Designing a minibinder for a Copia-like retrotransposon domain

This site poses a problem of mixed chemistry. Its helices and an adjoining loop present hydrophobic side chains among lysines and hydrogen-bonding groups, so a binder must cover the greasy parts without stranding the polar ones. The target is the Retrotransposon Copia-like N-terminal domain-containing protein of Centaurea solstitialis. Every structure and binding outcome here is a prediction, with no measured affinity behind it.

Target sequence: MADQNPPTINQKLYGITNIKAYVPLTLDLNELNYDAWRELFKTHCTGFGVAGHLDGSLNPTDNNDTEWHKLDSLVKMWIYGTITQSLLTMILKKGATAQSVWKSLE

Starting binder, 67 residues long: NDDGGESAAERAERLKFFREDIKEAADFYRLIKKYEESGEISKEEAEFNLDDVYNFLELVTEFYLNQ

The binder meets the target with two helices. Each candidate carries a few replacements and is compared with the parent, the best design so far. Replaced residues always belong to the binder, and the residues they touch belong to the target.

What follows from D27Y and E45W? D27, in the first helix, has no steady contact, while E45, in the second, rests against K93. Predicted affinity is about the same, and the starting design remains the parent. Y27 hydrogen-bonds to Q85 and W45 spreads along K93 to A96, but the binder's F28 loses L92. These gains and losses may cancel.

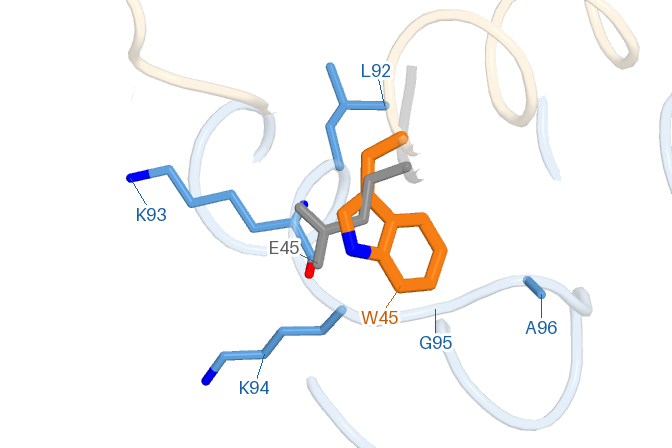
E45W beside target residues L92 to A96, with the old side chain gray, the new one orange and the target's residues blue. In every panel, a dashed line is a polar contact in that particular model; some don't hold up in repeat predictions, and the text doesn't count them.

How does the binder respond to E40D and D52E, which both keep their charge? E40, in the loop between the helices, grazes T89 and K93. D52, in the second helix, hydrogen-bonds to S73, forms a salt bridge with K76 and packs against both. The candidate is predicted to bind worse. D40 only brushes K93. E52 keeps both polar bonds but no longer packs against S73, and neither does the binder's N55. The longer acid may fit this spot less snugly.

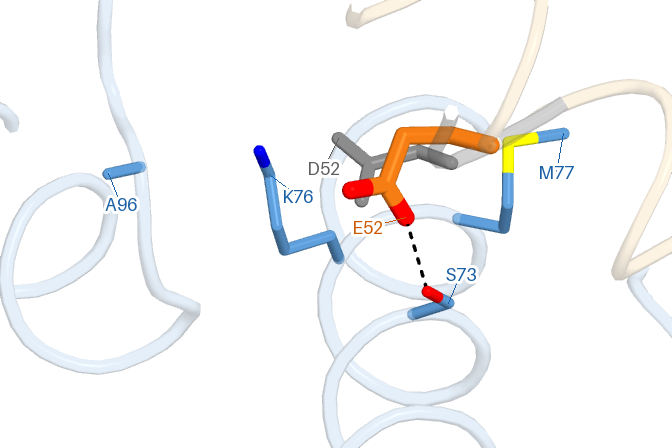
D52E with target residues S73, K76, M77 and A96.

What happens when A25E and I32T add polarity to the first helix? A25 lightly touches M77, and I32 has no steady partner. Computed binding goes down sharply, and no reliable bound arrangement emerges. A larger, charged side chain may be unwelcome beside methionine, or threonine may weaken the binder's own helix packing.

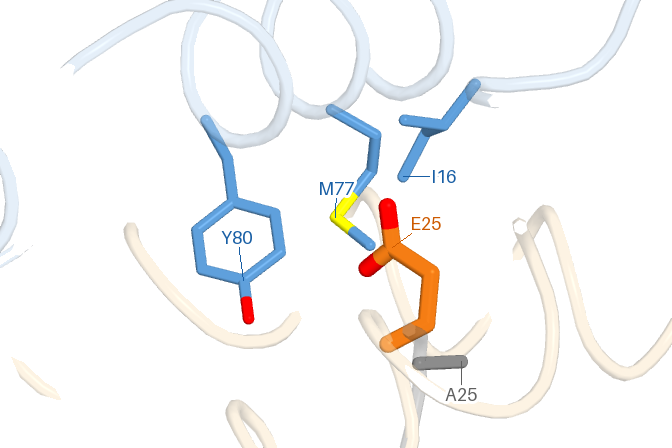
A25E, laid onto the parent's pose, with target residues I16, M77 and Y80.

Where do E40L, F56S and Y64F lead? E40 skims T89 and K93, and Y64 skims G15, whereas F56, in the second helix, lies against I16, L74 and M77. This is a much poorer predicted binder, with no dependable placement on the target. The likeliest cause is F56S, since a small hydroxyl side chain cannot cover the hydrophobic patch that the ring occupies.

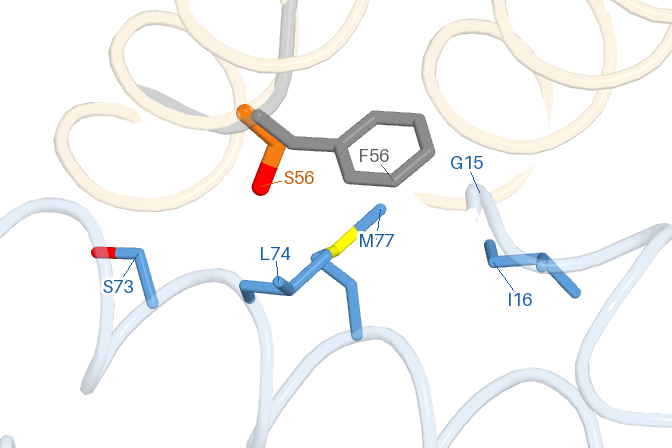
F56S, laid onto the parent's pose, with target residues G15, I16, S73, L74 and M77.

What do L31F and N49I do? L31, in the first helix, just reaches Q85 and L88. N49, in the second, packs against L92 and hydrogen-bonds to its backbone. Computed binding hardly moves, so the parent stays. F31 covers Q85, L88 and T89. I49 keeps the L92 contact without the hydrogen bond, and the binder's I32 takes up L92 as its F28 and I41 let go. Packing seems to be redistributed more than improved.

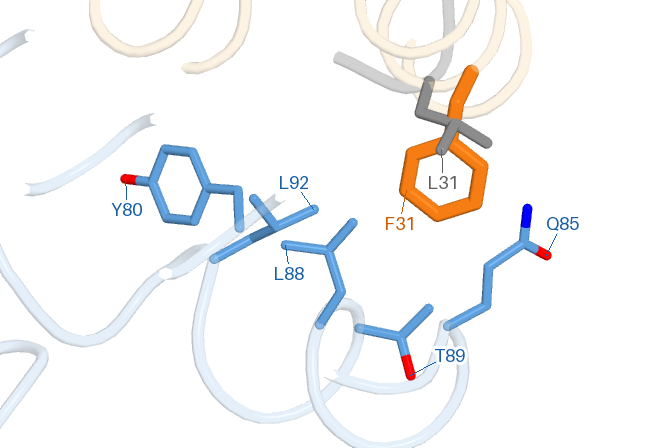
L31F with target residues Y80, Q85, L88, T89 and L92.

How do E40K and F48Y fare? E40 has only its faint contacts with T89 and K93, and the binder's F48, in the second helix, leans on A96. The candidate is predicted to bind about as well as the parent and is not kept. K40 is as loosely engaged as the glutamate, and Y48 merely brushes G95. Indifference to a charge reversal suggests that position 40 lies at the margin of the site.

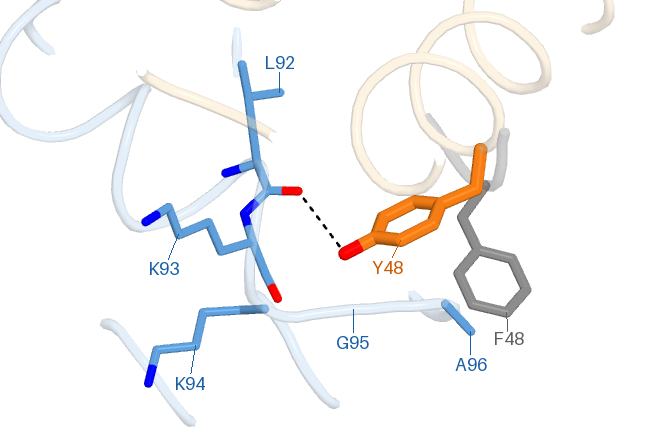
F48Y beside target residues L92 to A96.

What comes of E20H, F48L and L59F? E20, in the first helix, hydrogen-bonds to T17. In the second, F48 touches A96 and L59 lies along K70. Predicted affinity is lower. H20 loses the hydrogen bond, L48 has no steady partner, and F59 trades K70 for I16. The binder's Y64 gains a bond to T17, which apparently does not compensate, though the cost cannot be assigned to any single replacement.

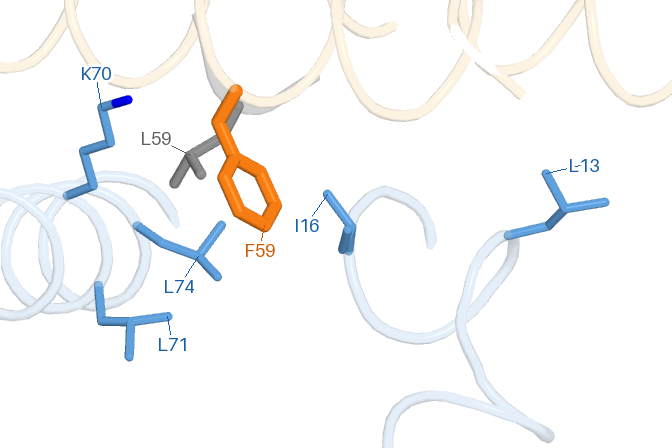
L59F with target residues L13, I16, K70, L71 and L74.

And what of D27N with L59K? D27 has no regular partner, and L59 packs against K70. The result is a poorer predicted binder. N27 remains unengaged, while K59 keeps the K70 contact and adds a salt bridge to E67, so the contacts alone do not explain the decline. Leucine may suit the hydrocarbon stem of K70 and the nearby leucines better than another positive charge does.

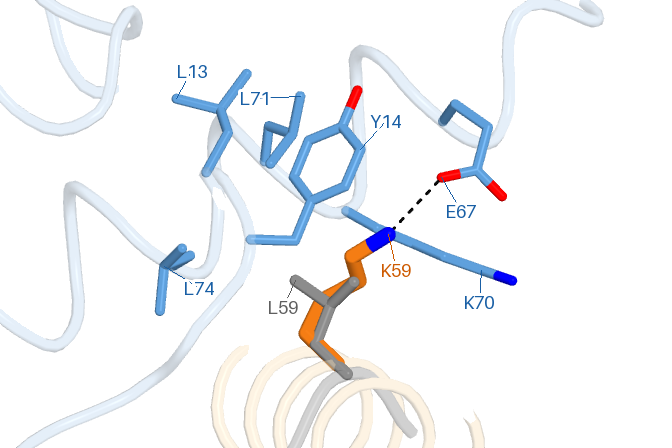
L59K with target residues L13, Y14, E67, K70, L71 and L74.

What is the effect of L31N, D51R and L59R together? L31 grazes Q85 and L88, D51 in the second helix has no steady contact, and L59 sits against K70. The candidate is predicted to bind far worse, and its position on the target is uncertain. Two hydrophobic side chains are gone, and the added arginines may be repelled by the target's K70 and K76.

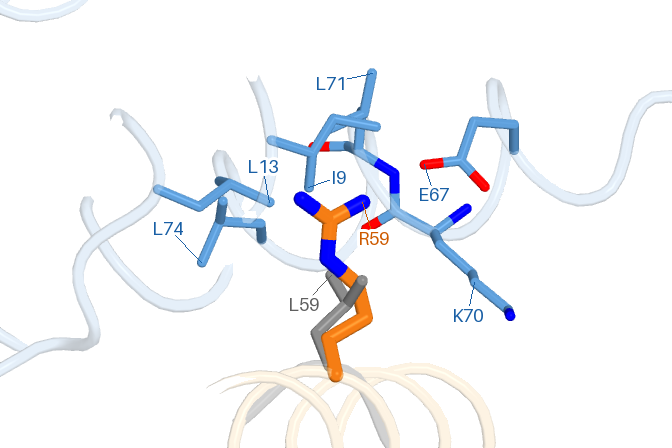
L59R, laid onto the parent's pose, with target residues I9, L13, E67, K70, L71 and L74.

What changes with D2S, E6L and E24F? D2 and E6, in the opening loop, have no steady contacts, and E24, in the first helix, packs against I16. Computed binding goes up, and this candidate becomes the parent. F24 keeps I16 and extends to M77 and G81, while S2 and L6 stay unengaged. An aromatic ring suits these nonpolar surroundings better than a carboxylate, and glycine leaves it room. E24F is therefore the probable source of the gain, although it is not tested alone.

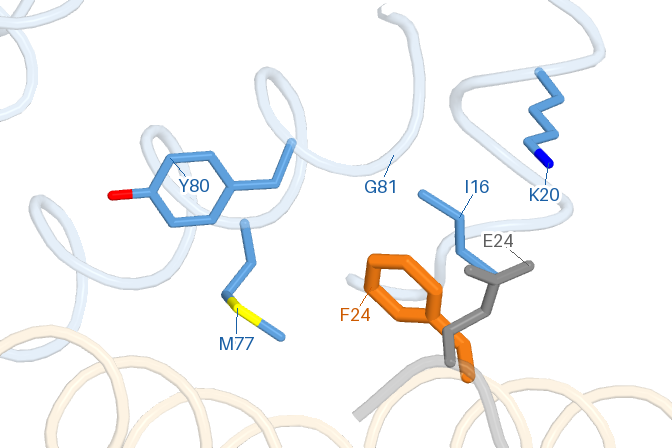
E24F with target residues I16, K20, M77, Y80 and G81.

How does this parent take L31H and F56L? L31 now rests on Q85, and F56 on G15, L74 and M77. Predicted affinity is lower, and the binder shifts on the target. H31 scarcely reaches Q85. L56 keeps L74 and M77 and picks up T17, but the binder's F24 loses I16 and its E20 loses the bond to T17. As with serine earlier, a smaller side chain at 56 may fill the patch less well.

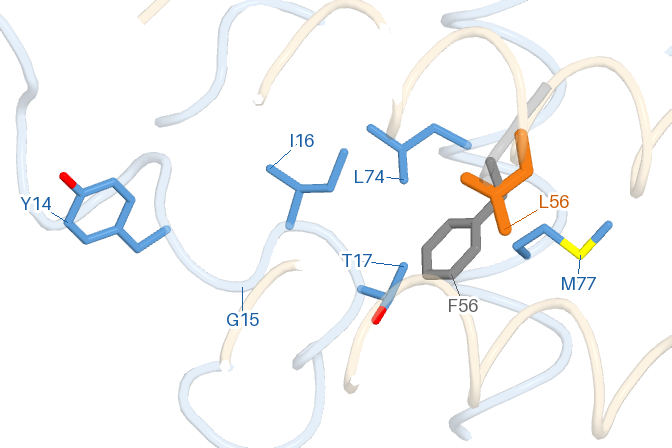
F56L with target residues Y14 to T17, L74 and M77.

What if D21L and N49L put leucine at two polar positions? D21, in the first helix, touches G15 and hydrogen-bonds to the backbone of I16. N49 bonds to Y80 and to the backbone of L92. Computed binding goes down steeply, leaving no trustworthy model of the complex. Leucine can make none of these bonds. Since isoleucine at 49 was tolerated in an earlier candidate, suspicion falls mainly on the loss of D21.

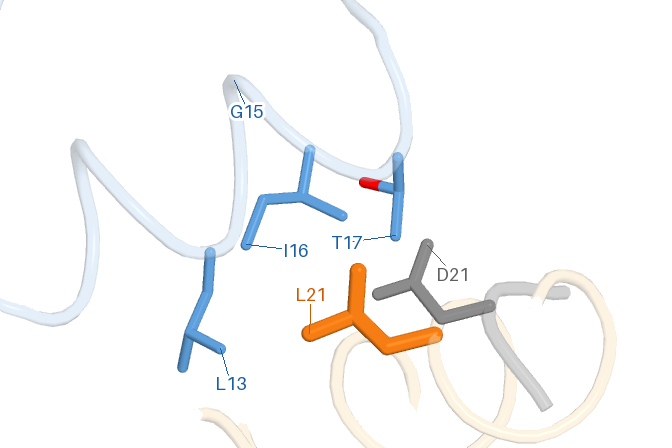
D21L with target residues L13, G15, I16 and T17.

What results from I41T and F48D? I41, in the connecting loop, packs against K93, and the binder's F48 now lies on G95. This is a better predicted binder, and both replacements pass into the new parent. T41 has no steady contact, and D48 only skims K94 and G95. The binder shifts, with its F17 moving from T17 to I16 and N18 and its E20 switching its hydrogen bond to N18. The local contacts do not explain the gain, which may come from this reseating or from placing an acid near the target's lysines.

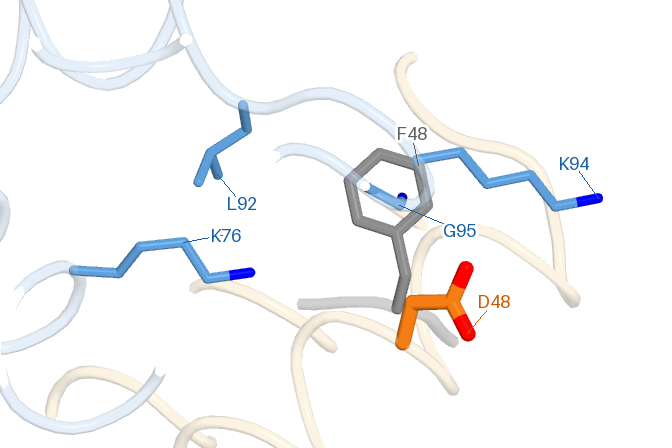
F48D with target residues K76, L92, K94 and G95.

What do F28Y and D52L bring? F28, in the first helix, nestles among M77, Y80, L88 and L92. D52 bonds to S73, pairs with K76 and also touches M77. Predicted affinity is far lower, and no convincing bound pose is found. Either replacement could be responsible: tyrosine brings a hydroxyl into a largely hydrophobic cluster, and leucine removes both a hydrogen bond and a salt bridge.

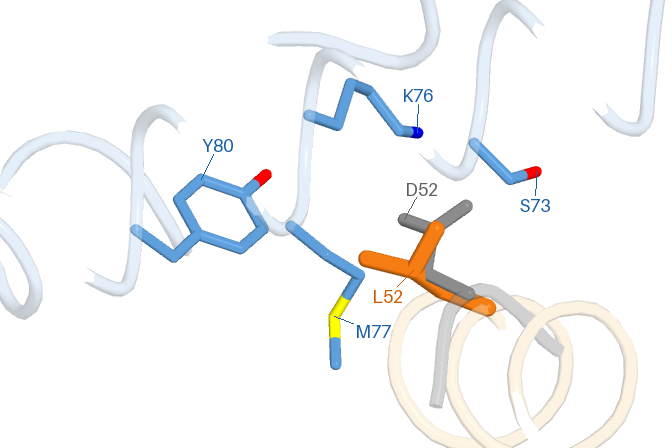
D52L with target residues S73, K76, M77 and Y80.

How do Y35L and E62K turn out? Y35, in the first helix, packs against T89 and L92, and E62, in the second, grazes N10. The candidate is predicted to bind better and takes over as the parent. L35 keeps only T89, and K62 has no steady partner. Elsewhere, the binder's R14 gains a hydrogen bond to the backbone of the target's Y14, while its E20 loses the bond to N18. A small adjustment of the whole fit may be responsible, but the contacts give no clear reason.

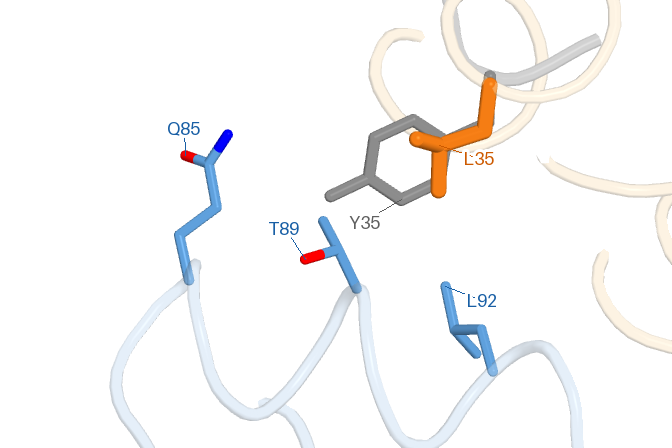
Y35L with target residues Q85, T89 and L92.

What happens with E10Y and D21Q, both in the first helix? E10 brushes Y14, while D21 packs against N18 and hydrogen-bonds to it. Computed binding goes down a long way. Neither new side chain holds a steady contact. The binder's R14 loses its backbone bond, and its F17 leaves I16 and A21 for T17. Taken with the D21L candidate, this suggests that the target's loop favors aspartate's short reach and charge, and that polarity alone is not enough.

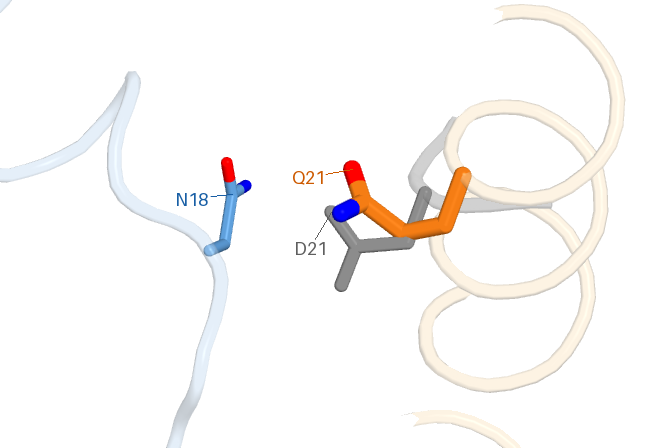
D21Q with target residue N18.

The best design overall is the parent formed with Y35L and E62K, which also carries D2S, E6L, E24F, I41T and F48D. It is predicted to bind far better than the starting design, and its interface is modelled with confidence.

Final sequence: NSDGGLSAAERAERLKFFREDIKFAADFYRLIKKLEESGETSKEEAEDNLDDVYNFLELVTKFYLNQ

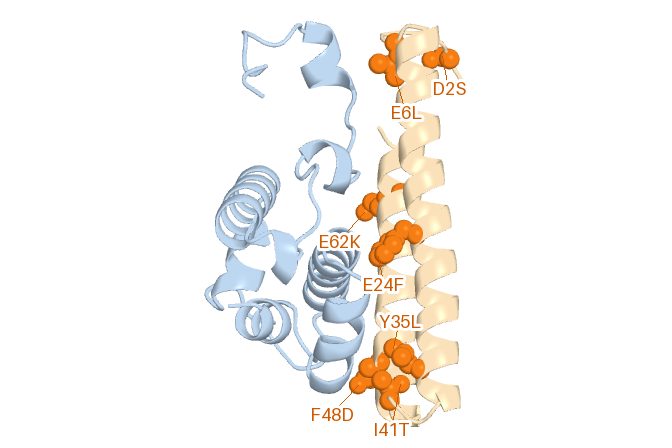
The final complex, with the target pale blue, the binder pale orange and the side chains that differ from the start as orange spheres.

The predictions favor an aromatic center held between short polar anchors. The binder's F24, F28 and F56 gather around the target's M77 and together also cover L74, Y80, G81, L88 and L92. The binder's D52 engages S73 and K76, supported by N55 at S73 and E58 at K70. At the target's loop, the binder's D21 bonds to N18, with R14 and F17 making contacts alongside. Leucine at 59 suits K70, L71 and L74, and a hydrophobic side chain at 31 suits L88. Positions 27, 40 and 45 appear more permissive, and 35 and 48 need not be aromatic.

Because replacements always come in groups, the warnings are inferences. The predictions argue against replacing the aspartates at 21 and 52, shrinking F56, adding a hydroxyl at 28, making 31 polar, or putting a charge at 25 or a positive or aromatic side chain at 59.